The starting design is a 124-residue nanobody (VHH) modelled against an MmcQ/YjbR family DNA-binding protein from Bacillota.

Target sequence: MNRNNFINYLQQEYICDVDYPWEKYPDYVVIRRRDNQKWFAGIFAIKGYQLGQDTNEPMDVVNLKCEPDLIPNLIRESGIYPAYHMNKQHWISMDIERYEDIEKLKMLVDMSYRLVGKK

Starting nanobody: QVQLQESGGGLVQAGGSLRLSCAASEHLDSFNALGWFRQAPGKEREFVAAITISRGRTYYADSVKGRFTISRDNAKRTQYLQMSSLKPEDTAVYYCAATQLLSSGMDEEDYDYWGQGTQVTVSS

Predicted structure:
């Protein structure tokens, strides 16, 4: 899924705000729940080597909160990684453009949205 | 190894004020967020306040909004929690925290560095 189409999907499906928290990283965007201002998706333009890939090619990732017990199995899948620069016990990274199972991506987004609302 | 040390805790009467300090072993611009949490006896540790480094945004728990202010002094490598209009319900051990992770700063799991805590006791 294209990065801009993914952000549009989130804005259509969730009561959320789009935010750019870091001036020096203008391509780093977060999607916050409107009711508590906690982000449930972080969308970052990075390079493949920053997730341990053998490449300098750009990639767009989404960081999503997950049930900790699911993470060890999820990160074995192609296109799902231990979180980029977030707590790897609670977050994963997914390659937005190359991950093929769009319905699973949407399901994992929904899990993240629900989890950040619980506390 | 990042180290955080709280100071400024103590006994204060209800309605009083207290300023907590948290000295860091490295420059505050190395972090993405700074925060304060508290734990009352028999309760879970709860979020109090956070400040983001890049844009200086502040977040507060509803229970402390308007009474507490988080701030920082980069030259002193110190963050502060100014507490006013203190209530007996504010009695807790207060912990400062910092993170180099990308985070909202409002949850315990957002933080990777913690102080040892300082006691604040508010008498009625």
């Amino acid at each position: 899924m294209n990065r801009n189409n993914f952000i549009n999907y989130l804005q259509q499906e969730y009561i959320c705000d789009v935010d750019y928290p870091w001036e020096k990283y203008p391509d780093y965007v977060v999607i916050r729940r409107r009711d508590n201002q906690k982000w449930f998706a972080g969308i970052f333009a990075i390079k493949g080597y920053q997730l341990g890939q053998d490449t300098n090619e750009p990639m767009d990732v989404v960081n999503l909160k997950c049930e900790p017990d699911l993470i060890p199995n999820l990160i074995r899948e192609s296109g799902i990684y231990p979180a980029y620069h977030m707590n790897k016990q609670h977050w994963i990274s997914m390659d937005i453009e190359r991950y093929e199972d769009i319905e699973k991506l949407k399901m994992l987004v929904d899990m993240s949205y629900r989890l950040v609302g619980k506390k | 190894q990042v180290q955080l040390q709280e100071s400024g805790g103590g006994l204060v009467q209800a309605g009083g004020s207290l300023r907590l300090s948290c000295a860091a072993s490295e420059h505050l611009d190395s972090f993405n967020a700074l925060g304060w949490f508290r734990q009352a006896p028999g309760k879970e540790r709860e979020f109090v306040a956070a400040i983001t480094i890049s844009r200086g945004r502040t977040y507060y728990a509803d229970s402390v909004k308007g009474r507490f202010t988080i701030s920082r002094d980069n030259a002193k490598r110190t963050q502060y929690l100014q507490m006013s209009s203190l209530k007996p319900e504010d009695t807790a051990v207060y912990y400062c925290a910092a993170t180099q992770l990308l985070s909202s700063g409002m949850d315990e799991e957002d933080y990777d560095y913690w102080g040892q805590g300082t006691q604040v006791t508010v008498s009625s």

Every structure and binding outcome here is computed, and none has been measured. Residues are numbered sequentially along each chain, not by an antibody scheme.

The nanobody sits on the target through two loops. In CDR2, Ser54, Arg55, Arg57 and Tyr59 meet the target's Asp19 to Glu23 stretch and its Arg32. In CDR3, Leu101 lies against target Met86 and Asn87, while Leu102 nestles among aromatic rings and pairs its backbone with that of target His85. Further along, binder Asp107 and Glu109 form salt bridges with target Lys38 and Lys65, respectively. This is the first working design, the best so far, on which changes are made and judged.

## Round 1: Y59L+S104N

Predicted binding by the Y59L+S104N variant trails that of the working design. Leucine lacks the hydroxyl of binder Tyr59, and the hydrogen bond to target Arg32 goes with nothing steady in its place. Binder Asn104 still rests against target Trp39 and also reaches Lys38, while binder Glu109 slips off target His90. The lost hydrogen bond is a plausible cost, but the two changes cannot be separated. Neither is kept.

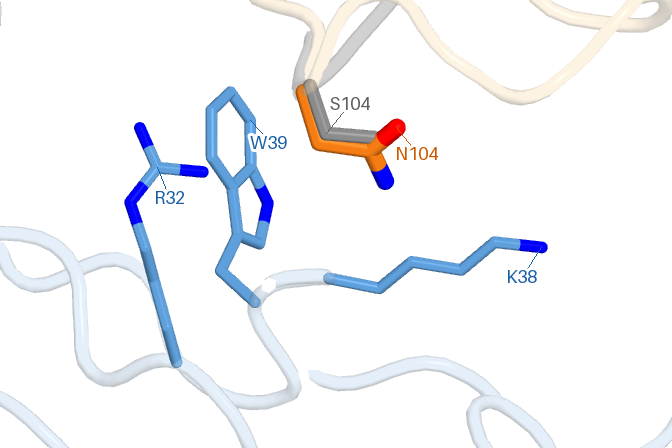
S104N beside target Arg32, Lys38 and Trp39, with the old side chain in gray, the new one in orange and the target's residues in blue. Each close-up shows one of several predicted models, with close polar atoms joined by dashes; the text counts only contacts that most of the models share.

## Round 2: S54F+E109H

If S54F+E109H is applied, binding is predicted to fall sharply. Binder Phe54 adds contact with target Pro21 alongside Trp22. Binder His109 keeps the backbone hydrogen bond to target Asn87 and the contact with His90, but this largely neutral side chain makes no salt bridge with Lys65.

Elsewhere, binder Asp107 switches from target Lys38 to Lys65, binder Arg55 loses its bridge to target Glu23, and binder Asp110 gains a hydrogen bond to target Trp91. Disrupted charge pairing may outweigh the gains, and the pair is dropped.

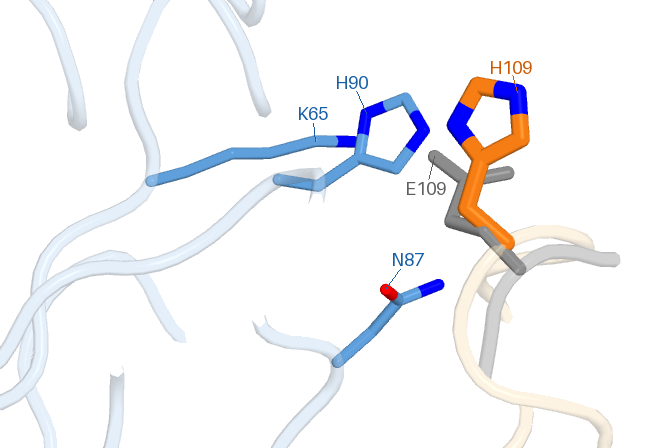
E109H with target Lys65, Asn87 and His90.

## Round 3: L101Y

For variant L101Y, predicted affinity is similar to that of the working design. Tyrosine covers the same target residues as leucine, Met86 and Asn87, and binder Asp110 picks up a hydrogen bond to target Trp91. This surface seems to accept either an aliphatic or an aromatic side chain. With no clear gain, the working design is unchanged.

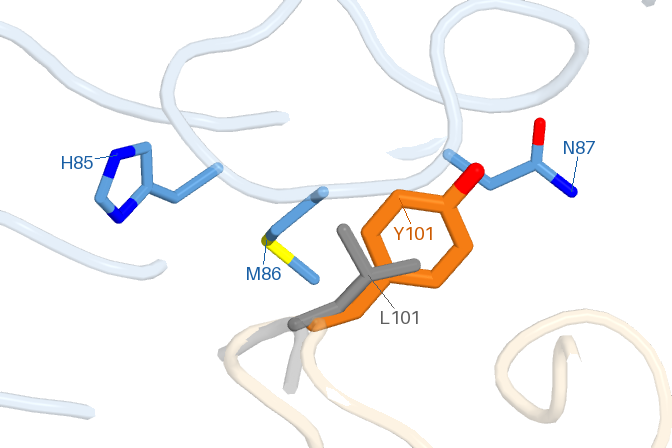
L101Y beside target His85, Met86 and Asn87.

## Round 4: S103D+D107E

In the S103D+D107E variant, the modelled bond with the target is much weaker than in the working design. Beforehand, binder Ser103 only grazes target Trp39, and binder Asp107 pairs with target Lys38. The changes add a charge at one CDR3 site and lengthen the acid at the other. The variant cannot be placed reliably on the target, so no new contacts explain the loss. It is set aside.

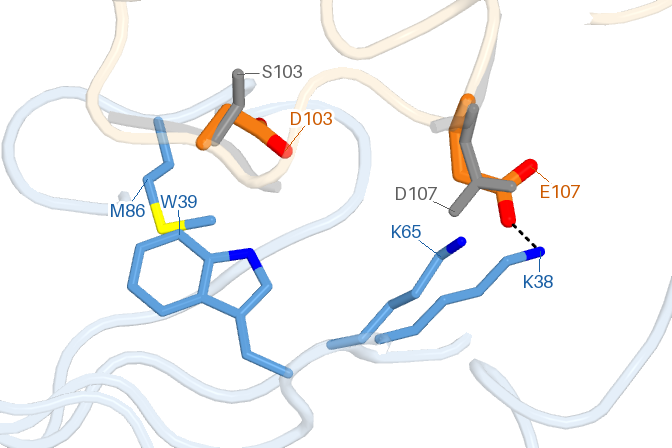
S103D+D107E among target Lys38, Trp39, Lys65 and Met86.

## Round 5: S54T+S103D

Once S54T+S103D is made, the binder is expected to grip the target far more loosely than the working design does. Threonine adds a methyl group where binder Ser54 meets target Trp22, but the binding geometry is again too uncertain to read. Suspicion falls on Asp103, shared with the previous round, although neither round isolates it. Both serines stay.

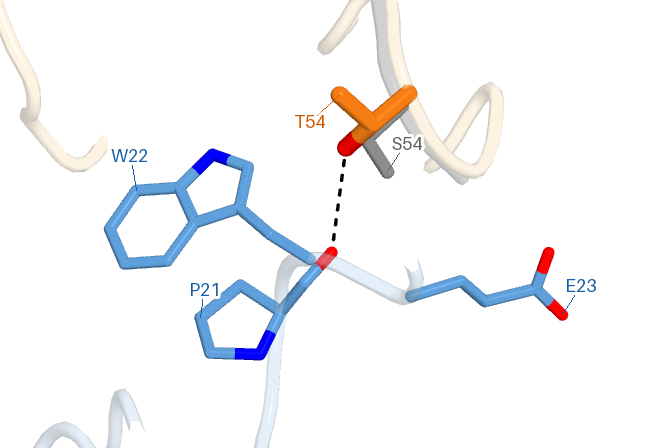
S54T next to target Pro21, Trp22 and Glu23.

## Round 6: L101G

Computed binding by the L101G variant falls short of the working design's. Binder Leu101 covers target Met86 and Asn87, whereas glycine merely brushes His85. Since tyrosine is tolerated here, the likely requirement is enough side chain to cover that patch. Glycine may also loosen the loop, and it is not adopted.

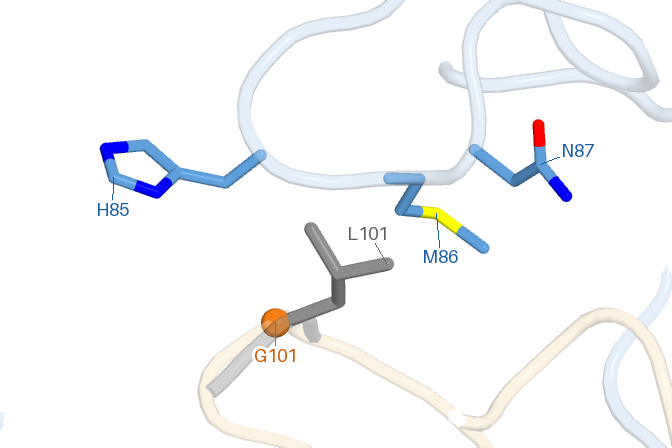
L101G with target His85, Met86 and Asn87.

## Round 7: L101M+S103D

If L101M+S103D is applied, predicted binding drops steeply. Binder Met101 keeps the contacts with target Met86 and Asn87 and adds His85. Binder Asp103 makes only glancing contact with target Trp22, Trp39 and Met86. A carboxylate among these largely nonpolar groups may lose water without gaining a charged partner. That would fit all three Asp103 variants, though each carries a second change. The working design stands.

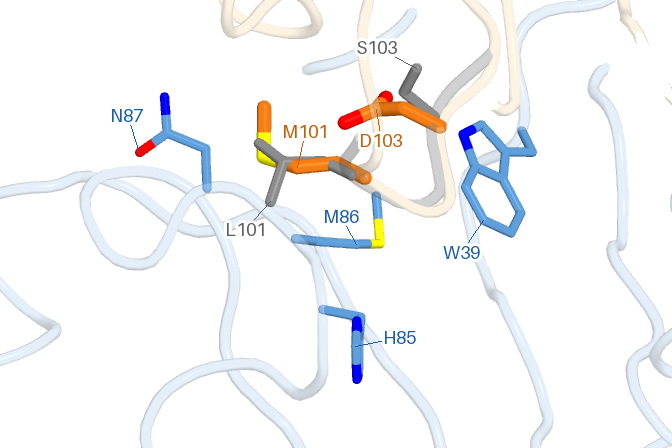
L101M+S103D near target Trp39, His85, Met86 and Asn87.

## Round 8: E109S

Variant E109S has lower predicted affinity than the working design. Serine preserves the backbone hydrogen bond to target Asn87 and the contact with His90, but gives up the salt bridge to Lys65. Binder Asp107 picks up that lysine and no longer lies against target Lys38. As this change comes alone, it suggests that the charge of Glu109 matters, in agreement with round 2. Glutamate is retained.

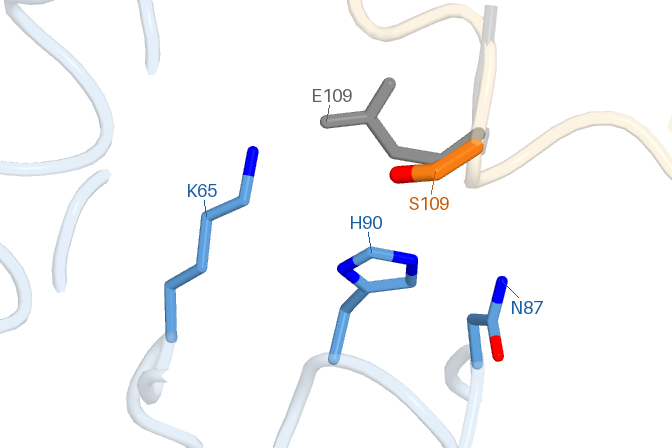
E109S beside target Lys65, Asn87 and His90.

## Round 9: S103Y

In the S103Y variant, the predicted bond with the target is far weaker than in the working design. Binder Ser103 hardly meets target Trp39, yet with tyrosine no dependable arrangement of the complex emerges. Contacts cannot supply the reason. Perhaps space is tight, or the shape of CDR3 needs a small neutral residue here. Serine stays, showing that a residue with little contact need not be free to vary.

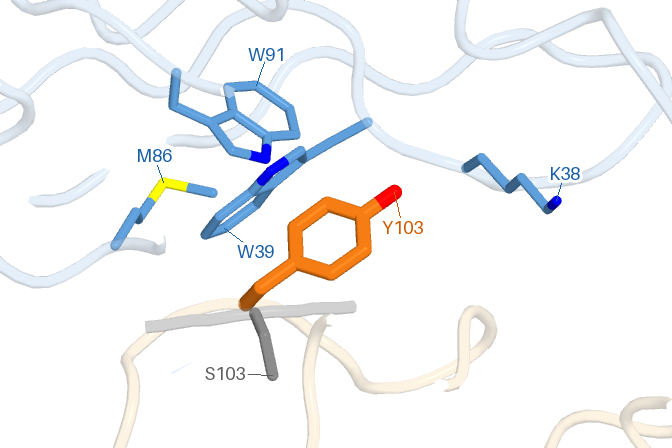
S103Y among target Lys38, Trp39, Met86 and Trp91.

## Round 10: S54V+D107Y

Once S54V+D107Y is made, the modelled grip is much looser than the working design's. Valine puts a branched side chain where binder Ser54 meets target Trp22, and tyrosine removes the charge that pairs binder Asp107 with target Lys38. Either could hurt, but the variant's placement is too doubtful to tell. Both changes are discarded.

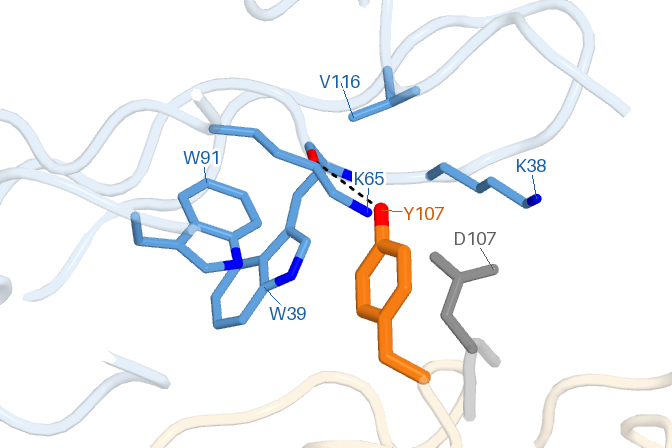
D107Y with target Lys38, Trp39, Lys65, Trp91 and Val116.

## Round 11: S104D

Predicted binding by the S104D variant surpasses that of the working design. Aspartate rests against target Trp39 just as serine does, and binder Asp107 loses its close fit against target Lys38, so the contacts alone do not explain the gain. One reasonable inference is that a negative charge suits the neighbourhood of target Arg32 and Lys38. S104D is carried forward into the working design.

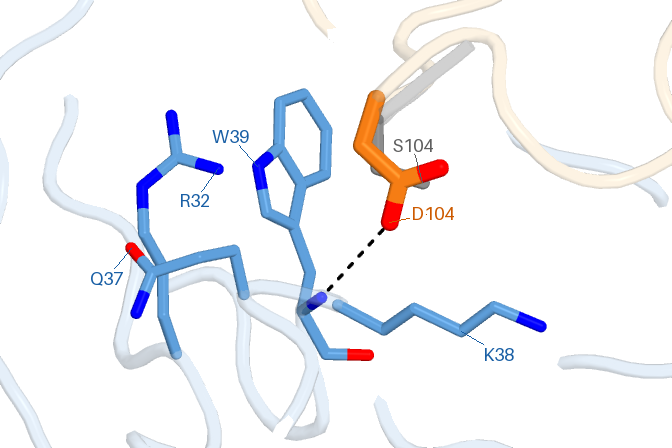
S104D near target Arg32, Gln37, Lys38 and Trp39.

## Round 12: R57K+L102D

If R57K+L102D is applied to this new working design, binding is expected to go down. Binder Arg57 forms a salt bridge with target Asp19, which Lys57 scarcely reaches. Binder Asp102 keeps the backbone pairing with target His85 and hydrogen-bonds to Tyr28, but loses leucine's contacts with Trp22, Phe44 and Tyr84. Binder Asn32 now meets target Trp22. Both the lost bridge and a charge in an aromatic pocket are plausible costs, and neither change is kept.

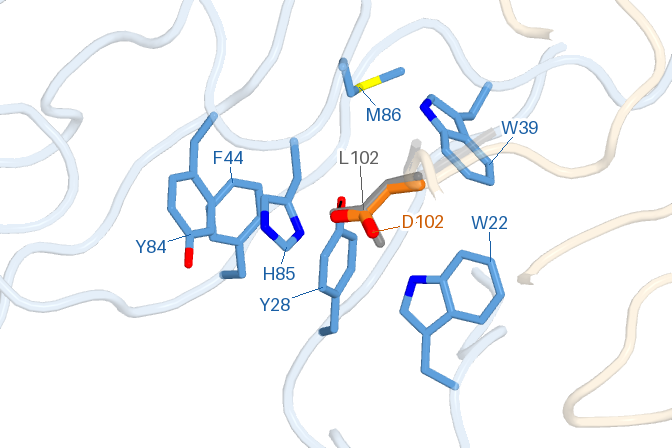
L102D among target Trp22, Tyr28, Trp39, Phe44, Tyr84, His85 and Met86.

## Round 13: Q100G+M106W

For variant Q100G+M106W, computed affinity is lower than that of the working design. Binder position 100 has no lasting target contact before or after, and Trp106 leans on target Lys38 as methionine does.

The differences appear at other residues. Binder Asn32 and the backbone of Leu101 gain hydrogen bonds to target Trp22, but Leu101 leaves target Met86 and binder Leu102 loses its backbone pairing with target His85. This suggests a shift of CDR3, which either change could cause. The pair is dropped.

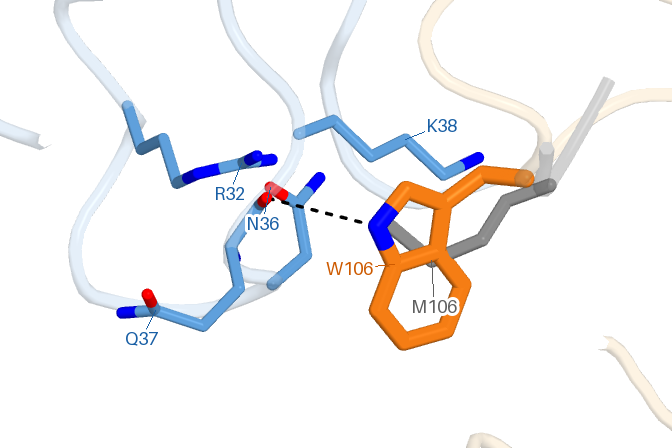
M106W beside target Arg32, Asn36, Gln37 and Lys38.

## Round 14: T52E+L101Y

In the T52E+L101Y variant, the predicted bond with the target is stronger than in the working design. In CDR2, Thr52 makes no steady contact, whereas the longer, acidic Glu52 forms a salt bridge with target Arg32 and a hydrogen bond to Trp39. Binder Tyr101 covers target Met86 and Asn87 as leucine does.

Nearby, binder Ser54 gains contact with target Pro21, binder Arg55 moves its salt bridge from target Glu23 to Asp19, and binder Arg57 hydrogen-bonds to target Gln37. L101Y alone makes little difference in round 3, which points to Glu52, though T52E is not tested by itself. Both changes join the working design.

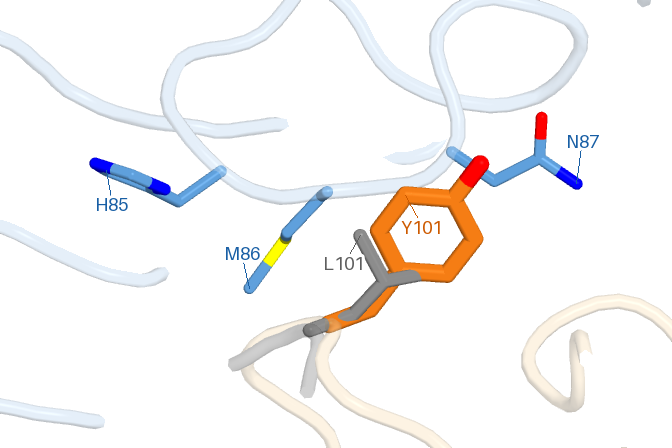
L101Y next to target His85, Met86 and Asn87.

## Round 15: D104V

Once D104V is made, the binder is predicted to hold the target far more loosely than the working design does. Binder Asp104 by now both rests on target Trp39 and hydrogen-bonds to its backbone. Valine does neither and lies against target Arg32 instead. The contacts just gained by binder Ser54, Arg55 and Arg57 also vanish, although binder Leu102 reaches target Tyr28. The acid thus appears to help seat both loops, and it stays.

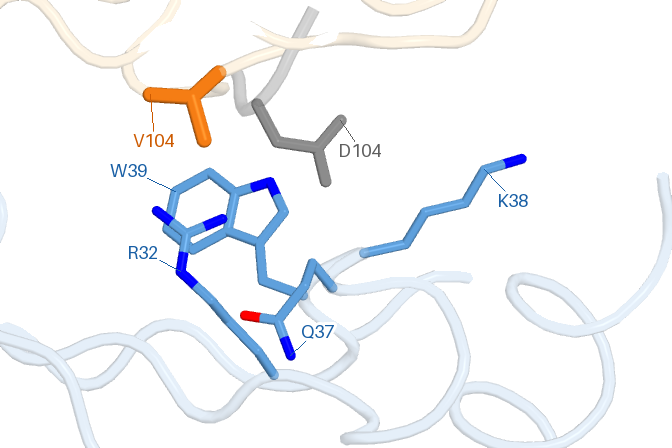
D104V with target Arg32, Gln37, Lys38 and Trp39.

## What this target wants

The best design overall comes from round 14 and carries T52E+L101Y+S104D. Its predicted binding is far better than the starting design's, and its interface is modelled with confidence.

Final nanobody: QVQLQESGGGLVQAGGSLRLSCAASEHLDSFNALGWFRQAPGKEREFVAAIEISRGRTYYADSVKGRFTISRDNAKRTQYLQMSSLKPEDTAVYYCAATQYLSDGMDEEDYDYWGQGTQVTVSS

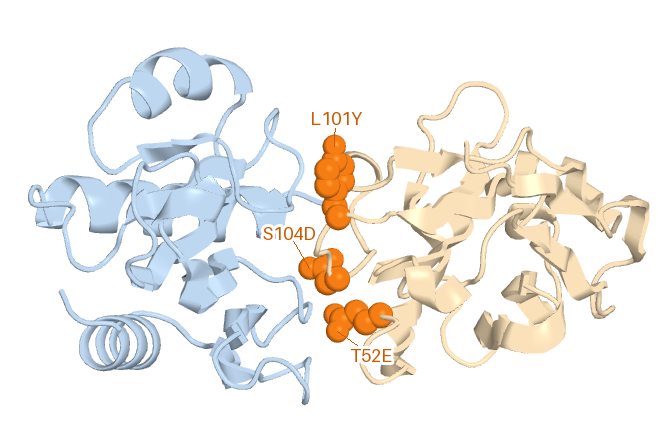
The whole final complex, with the target in pale blue, the binder in pale orange and the side chains of T52E+L101Y+S104D as orange spheres.

The predictions favor well-placed acids facing the target's basic residues. In the final model, binder Glu52 pairs with target Arg32, Asp107 with target Lys38 and Lys65, and Glu109 with target Lys65 and Lys119, while Asp104 holds the backbone of target Trp39.

They also favor a substantial side chain, leucine or tyrosine, at binder position 101 over target Met86 and Asn87. Evidence from paired changes supports keeping nonpolar Leu102 in the aromatic pocket with its backbone bonded to target His85, along with Arg57 facing target Asp19 and Tyr59 facing target Arg32.

The things to avoid in the binder are removing the acid at 104 or 109, stripping the side chain from 101, and probably putting a charge at 102. Extra acid does not appear to help everywhere: at 103 the predictions favor small, neutral serine over tyrosine and over every aspartate variant tried.